Lecture notes: fitting a nanobody to a mixed helical surface on a hemin receptor

The chemical problem at this site is variety. The surface is built mostly from helices, and it sets greasy side chains beside acids, bases and bare glycines. A binder has to cover the greasy parts with greasy groups, place each charge near its opposite, and avoid burying a polar group that finds no partner. The target is the hemin receptor from Pyruvatibacter mobilis, and the sequence shown may be only one domain of it. The binder is a nanobody, a single antibody domain that makes contact largely through three loops, CDR1, CDR2 and CDR3.

Target sequence: MTPEQVDVVRSSFEVVADRADDAARHFYKKLFSIAPEVRPMFTSDMKAQGRMFVSMLSNVVDRLDRPEEIAPLLEGLAIRHRDYGVRPEHYGPVGAALLYAIAYVHQDEFNREIRGAWVEAFSLLANGMIESAENQVFSSTAAE

Starting nanobody sequence: EVQLVESGGGLVQAGGSLRLSCVASGISYNITFMAWYRQPPGNERDWVATIISGRILYADSVKGRFTVSRDNAKNTLYLQMNSLEPEDTATYYCWDQLYDIWGQGTLVTVSS

The two are predicted to dock like this:
Amino acid sequence: MTPEQVDVVRSSFEVVADRADDAARHFYKKLFSIAPEVRPMFTSDMKAQGRMFVSMLSNVVDRLDRPEEIAPLLEGLAIRHRDYGVRPEHYGPVGAALLYAIAYVHQDEFNREIRGAWVEAFSLLANGMIESAENQVFSSTAAE
Amino acid sequence: EVQLVESGGGLVQAGGSLRLSCVASGISYNITFMAWYRQPPGNERDWVATIISGRILYADSVKGRFTVSRDNAKNTLYLQMNSLEPEDTATYYCWDQLYDIWGQGTLVTVSS
Repeated sequence: MTPEQVDVVRSSFEVVADRADDAARHFYKKLFSIAPEVRPMFTSDMKAQGRMFVSMLSNVVDRLDRPEEIAPLLEGLAIRHRDYGVRPEHYGPVGAALLYAIAYVHQDEFNREIRGAWVEAFSLLANGMIESAENQVFSSTAAE
Repeated sequence: EVQLVESGGGLVQAGGSLRLSCVASGISYNITFMAWYRQPPGNERDWVATIISGRILYADSVKGRFTVSRDNAKNTLYLQMNSLEPEDTATYYCWDQLYDIWGQGTLVTVSS
């Protein structure tokens, strides 16, 4: 990501954070619409889930220019998602749901620049989570 | 303005091969989040494979038989389908996940 794209994502996230409940609700609504099979994986209160989603996104956005600090965060996420039964086919729907939620809370202010910056940010996140999941598959089978 | 066009579908005998293409137009794609999906006749759309930042993930049903590749100079995503089976019969679509754009689809028919 360029420094300009990092700034765009951070400014965009201020809008998301100001409308955190709406952003989270629309994220999960879209996700469950695209991939209904993931709904049983969510057993806690959806309002609490929404707060965790926005909090996690905040932590990632804050560290976009420090990738060495993101890697441990993504490893923890990948472990929890594997434990919930998340499969490779879910990475696409998650990205689509994220962009949908961001577009929703921005309304008419959502544009190609904001979309492009978030696409780059999601690229970093998804690649890190996929790497972590691949490493863990070999580790979990090596327990002799 | 961004458009995806699939091609390469057709009729093939079981055990055969086909190569599908998805050509992206309207923007330059150095980084993509694209997927192949398929919709068998009378059924829902199923995930086939995803490319994310140069990593490739496959559905268990196609792993080892299908291969995704990309030619960035041509803005083209490929799906090489080998050892085709009648259950692979479907309309195949490419999807740009983050721009939320689908192609029109290309029909693949595998005869027994």

Residues are numbered sequentially along each chain as shown, not by an antibody scheme. All structures here are computed, and each reported effect rests on an interface score from a structure prediction model; nothing was measured.

On the target, I34, L99, V119, F122 and I130 supply greasy surface, G92 and G95 leave the backbone exposed, E131 and E134 are acidic, and K30, R87 and R115 are basic. In the starting model, binder F33 (CDR1) lay against F122. In CDR2, I52 touched I130, and R55 formed salt bridges with E131 and E134. In CDR3, W95 rested on A96, Q97 met G92, L98 covered G95, L99, V119 and F122, and Y99 sat against R115. Binder framework residues W47 and D60 reached P88 and E89, and R87, respectively.

Trial 1. The substitution was S53A, in CDR2 of the binder. Its predicted effect was neutral, and the running best remained the starting design. S53 had made only slight contact with target S123 and N127, and A53 still touched S123. Trading a small polar side chain for a small apolar one probably changed little because the serine had no strong partner to lose.

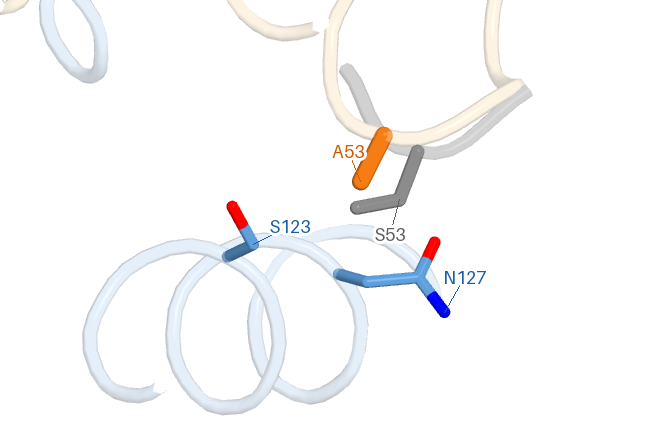
Close-up of S53A, with the old side chain in gray, the new one in orange and target residues S123 and N127 in blue. These views use one predicted model apiece and draw its polar contacts as dashes; some don't hold up in repeat predictions, and the text doesn't count them.

Trial 2. The substitution was L98M, in the middle of CDR3. Predicted affinity increased by a large margin, and the M98 design became the running best. L98 had covered target G95, L99, V119 and F122, while its backbone hydrogen-bonded to R115. M98 kept that backbone bond and touched R115 and V119. Elsewhere, F33 gained G95 and I52 gained S123, but R55 lost its salt bridge with E131. Both side chains are greasy and similar in size, and the listed contacts do not clearly explain so large a gain.

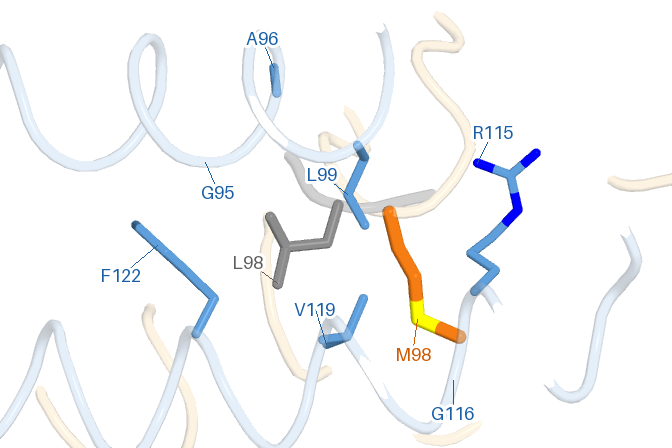
Close-up of L98M with target residues G95, A96, L99, R115, G116, V119 and F122.

Trial 3. Two CDR2 substitutions were made together, R55G and L57I. The modelled interaction became far weaker than that of the running best, which stayed in place. Before the change, R55 touched target I130 and E131 and held a salt bridge with E134, while L57 lay on P88 and I130. Afterwards neither position could be placed with confidence. Glycine has no charge to offer the acidic residues, which probably contributed, but the trial cannot divide the loss between the two substitutions.

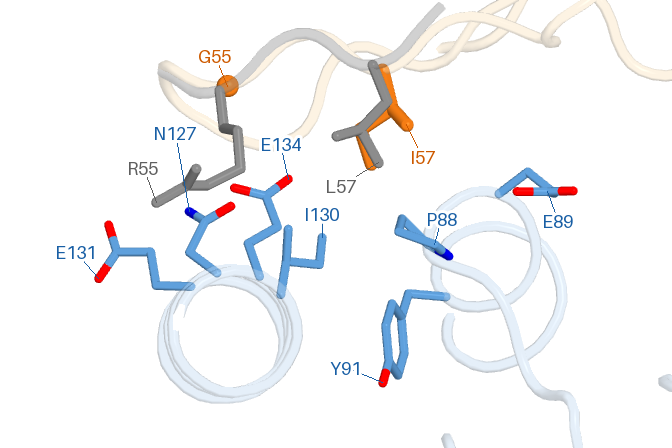
Close-up of L57I and R55G with target residues P88, E89, Y91, N127, I130, E131 and E134.

Trial 4. The substitution was Q97F, in CDR3. It was predicted to bind more tightly than the running best, and F97 was carried forward. Q97 had rested on target G92 and A96; F97 kept G92 and reached F122. Around it, F33 exchanged G92 and G95 for V119 and S123, and M98 regained G95. A likely reason for the gain is that a large aromatic side chain suits the greasy surface near F122 better than a polar amide does.

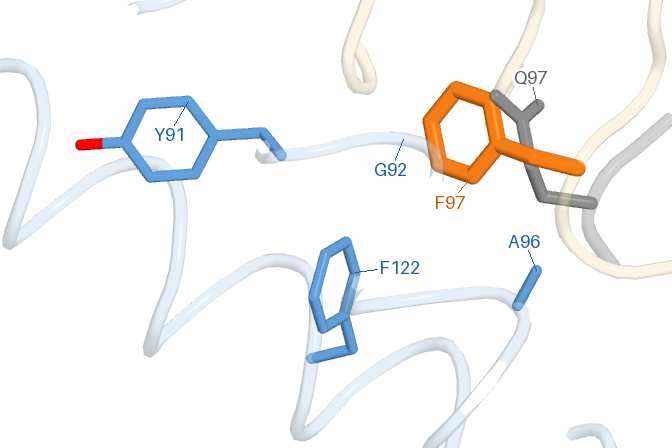
Close-up of Q97F with target residues Y91, G92, A96 and F122.

Trial 5. The substitution was S53R, a return to CDR2 with a long, positively charged side chain. Its predicted effect was negative, so the running best was unchanged. R53 did find partners: a salt bridge with target E120, and contacts with S123 and L124. R55 also gained a hydrogen bond to N127. Against this, F33 lost V119 and S123, and I52 lost Y91. The new salt bridge evidently did not make up for the rest, perhaps because the larger side chain disturbed its neighbors.

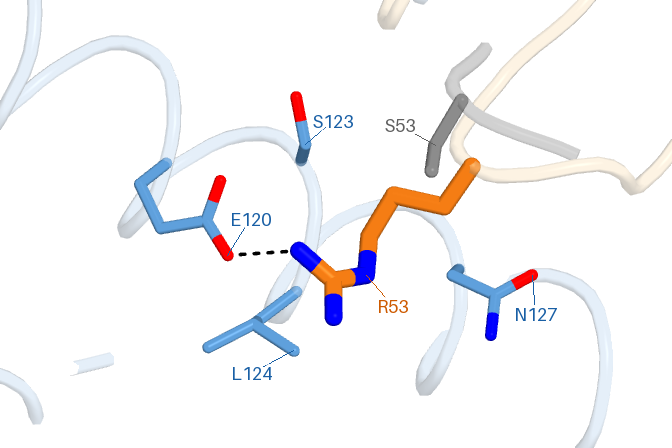
Close-up of S53R with target residues E120, S123, L124 and N127.

Trial 6. I31L in CDR1 was combined with I52T in CDR2. The pair was predicted to be very harmful, and the running best stood. Residue 31 had no lasting contact with the target before or after. I52, by contrast, had lain on target Y91 and A126, whereas T52 hydrogen-bonded to N127. F33 also lost V119, and D60 lost its salt bridge with R87. The smaller, more polar threonine probably gave up useful greasy contact, although the design of the trial leaves a share for I31L.

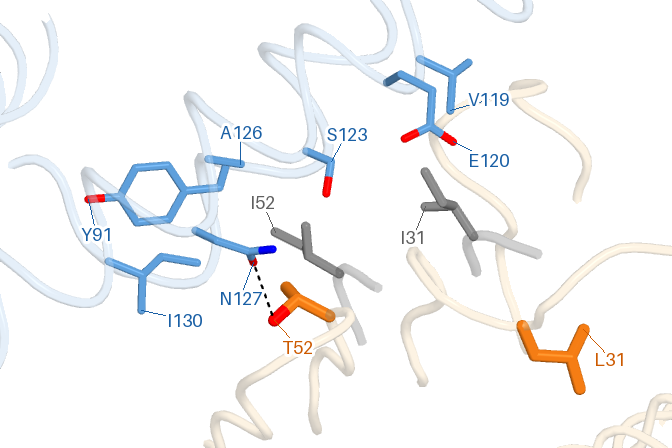
Close-up of I52T and I31L with target residues Y91, V119, E120, S123, A126, N127 and I130.

Trial 7. Two CDR3 substitutions, F97V and Y99F, were made together. Predicted affinity was essentially unchanged, and the running best kept F97 and Y99. V97 gave up target F122 but touched G92, G95 and A96. F99 stayed on R115 and added R112. Both new side chains are apolar, which may be why the pair was tolerated; an offsetting gain and loss cannot be excluded.

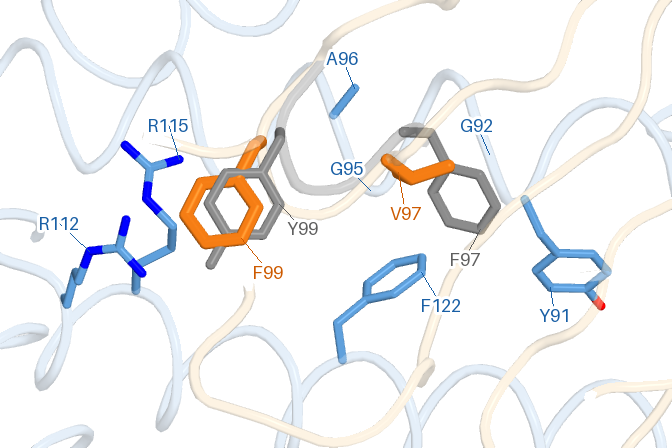
Close-up of F97V and Y99F with target residues Y91, G92, G95, A96, R112, R115 and F122.

Trial 8. The substitution was I52K, made alone in CDR2. The modelled interaction became much weaker, and I52 was retained in the running best. I52 had rested on target Y91 and A126, while K52 had no confidently modelled position. The likely problem is a charged group where the binder had offered a greasy one.

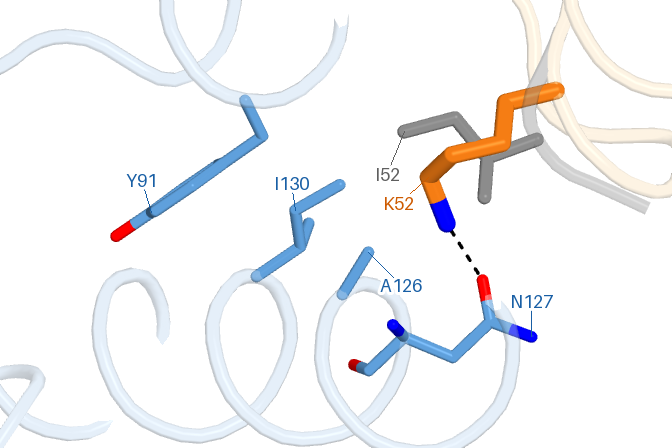
Close-up of I52K with target residues Y91, A126, N127 and I130.

Trial 9. The substitution was F97K, in CDR3. It was predicted to bind far more weakly than the running best, which did not change. F97 had covered target G92 and F122; K97 could not be placed with confidence. Lysine is long enough to reach a good distance, so its charge, rather than a lack of size, is the more likely fault beside this greasy surface.

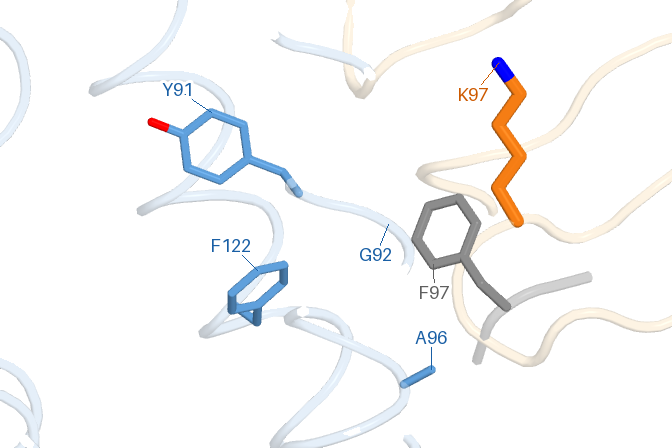
Close-up of F97K with target residues Y91, G92, A96 and F122.

Trial 10. I52N in CDR2 was paired with W95L in CDR3. The predicted effect was strongly negative, and the running best held. N52 touched only target N127, in place of Y91 and A126. W95 had spread over I34, G92, P93 and A96, but L95 kept no lasting contact. F97 gained P93, while F33 lost V119 and W47 lost P88. Less greasy coverage at both positions is a reasonable explanation, but the trial cannot say which substitution cost more.

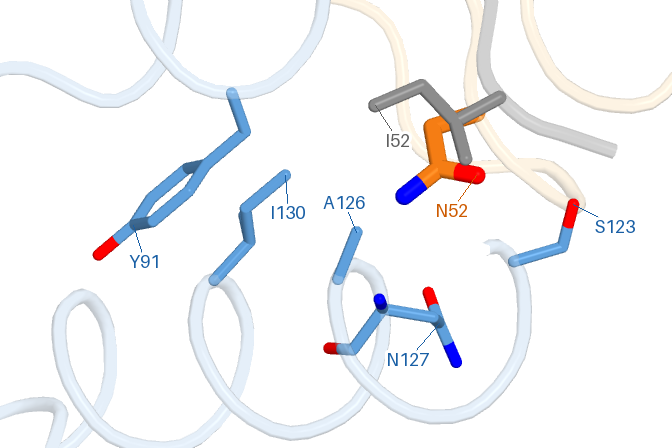
Close-up of I52N with target residues Y91, S123, A126, N127 and I130.

Trial 11. The substitution was D100H, toward the end of CDR3. It was predicted to be harmless, neither improving on the running best nor replacing it. D100 had formed a salt bridge with target K30, whereas H100 lay against K30 and I34. The salt bridge therefore seems to have contributed little overall, or the new contacts compensated for it.

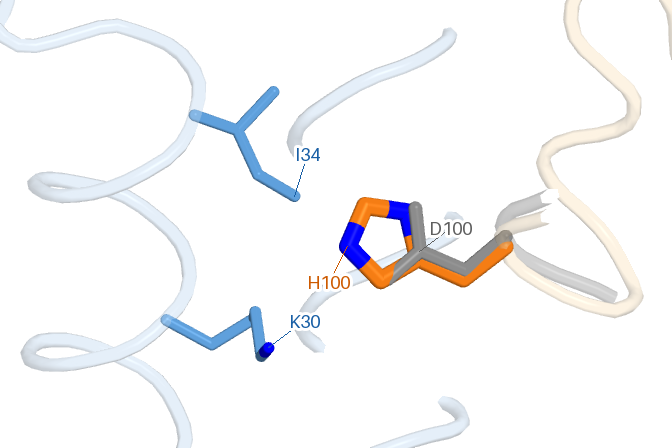
Close-up of D100H with target residues K30 and I34.

Trial 12. F33N in CDR1 was combined with Y99K in CDR3. Predicted affinity increased, and both substitutions entered the running best. F33 had covered target V119, F122 and S123; N33 instead hydrogen-bonded to S123. K99 remained against R115, as Y99 had. I52 gained F122, S123 and a backbone hydrogen bond to N127. The polar asparagine may suit S123, and the added I52 contacts may help, but the gain belongs to the pair because neither substitution was tested alone.

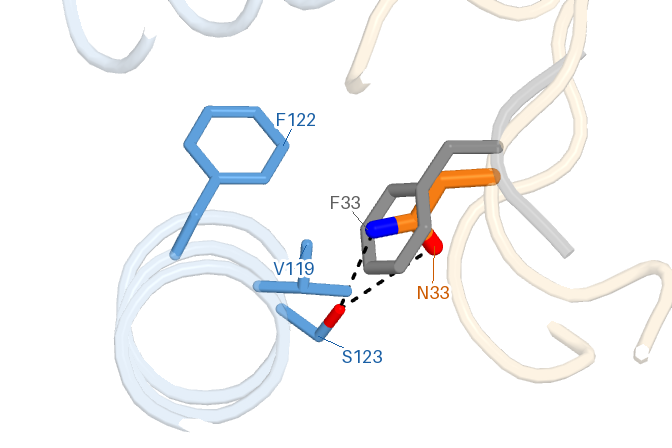
Close-up of F33N with target residues V119, F122 and S123.

Trial 13. The substitution was M98A, in CDR3. The modelled interaction was about as strong as before, and M98 stayed in the running best. M98 had touched target G95, L99, V119 and F122, with its backbone hydrogen-bonded to R115. A98 kept only faint contact with L99, R115 and V119. Such a loss of contact would lead one to expect a penalty, and the contacts do not explain why none was predicted.

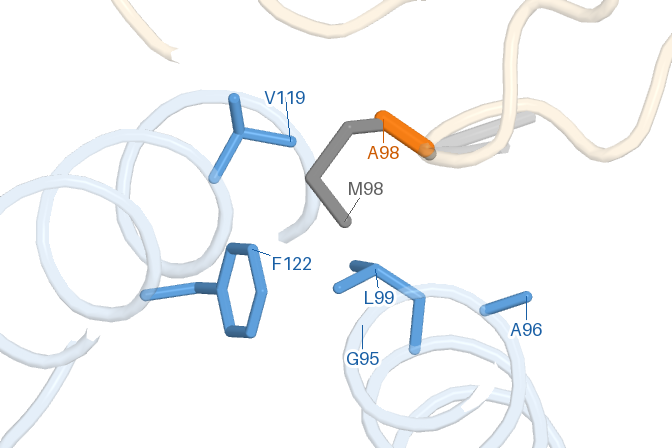
Close-up of M98A with target residues G95, A96, L99, V119 and F122.

Trial 14. N33L in CDR1 was combined with R55L in CDR2. The pair was predicted to bind more weakly, and the running best was left as it was. The modelled pose shifted. L33 exchanged its hydrogen bond with target S123 for contacts with G95 and A96. L55 touched A126 and N127, but the salt bridge from R55 to E134 was gone, and I52 lost its contacts with A126 and N127. Losing the positive charge near E134 probably hurt, though the shift and the second substitution prevent a clean assignment.

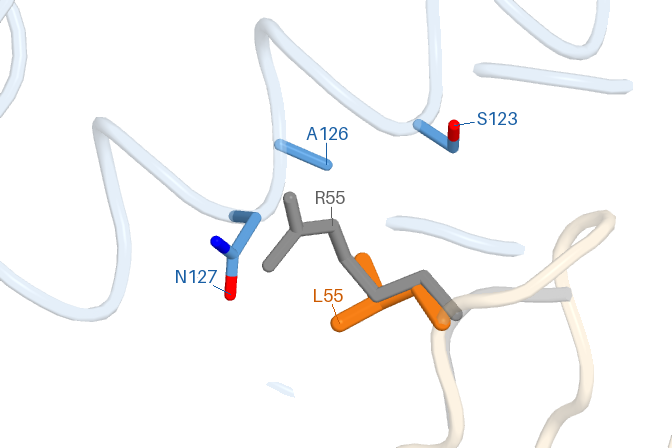
Close-up of R55L with target residues S123, A126 and N127, the old binder laid onto the new pose.

Trial 15. The substitution was K99L, in CDR3. Its predicted effect was negligible, and K99 remained in the running best. Both side chains lay against target R115. Lysine and arginine carry like charges, so no salt bridge was at stake, which may be why an uncharged leucine served equally well.

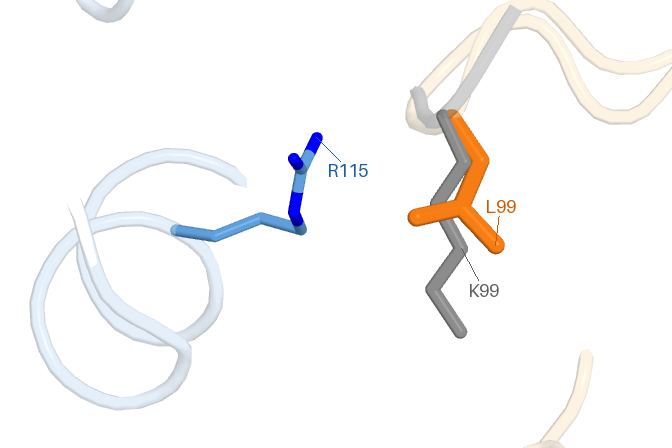
Close-up of K99L with target residue R115.

Trial 16. The substitution was W95I, made alone in CDR3. Predicted affinity decreased sharply, and the running best kept W95. The tryptophan had covered target I34, G92, P93 and A96; I95 held no lasting contact. F97 gained P93 and A96, but N33 lost its hydrogen bond to S123, and I52 lost S123 and its backbone bond to N127. Isoleucine is greasy too, so the likely shortfall is the size and aromatic surface of tryptophan.

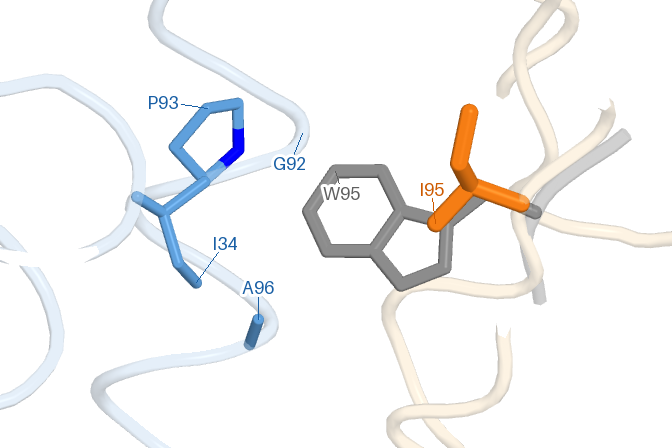
Close-up of W95I with target residues I34, G92, P93 and A96.

The overall best was the design from trial 12, which differs from the start by F33N, Q97F, L98M and Y99K. It was predicted to bind far more tightly than the starting nanobody, and its modelled interface is confident.

Final nanobody sequence: EVQLVESGGGLVQAGGSLRLSCVASGISYNITNMAWYRQPPGNERDWVATIISGRILYADSVKGRFTVSRDNAKNTLYLQMNSLEPEDTATYYCWDFMKDIWGQGTLVTVSS

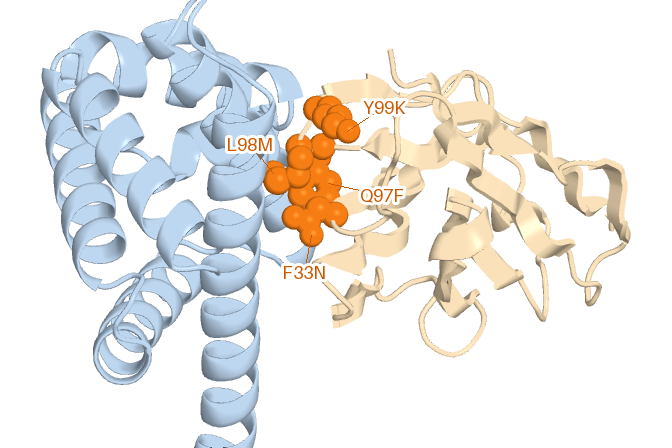
The whole final complex, with the target in pale blue, the binder in pale orange and the side chains that differ from the start as orange spheres.

What does this target want from a binder? The predictions favor a large aromatic side chain at binder position 95, where tryptophan covers I34, G92, P93 and A96; isoleucine alone was far worse. They favor a greasy residue at 52, near Y91, F122 and A126. Lysine alone was strongly unfavorable there, and threonine and asparagine each appeared in poor pairs. At 97, phenylalanine was predicted to be better than glutamine and far better than lysine, while valine was tolerated alongside Y99F.

At 55, arginine is the prudent choice, since it can pair with E134; both trials that removed it scored worse, but each also changed another residue. Position 53 is best kept small, as alanine matched serine and arginine did worse despite its new salt bridge. Asparagine at 33 remains promising but unproven by itself.

Other positions look more forgiving. At 99, lysine and leucine were predicted to be equivalent, and at 100 histidine matched aspartate. Position 98 carries a warning: methionine was predicted to be much better than leucine, yet alanine later matched methionine, so side-chain contact alone does not account for the results. The main things to avoid are charge at 52 or 97, loss of the broad aromatic surface at 95, and the assumption that one new salt bridge will pay for disturbed neighbors.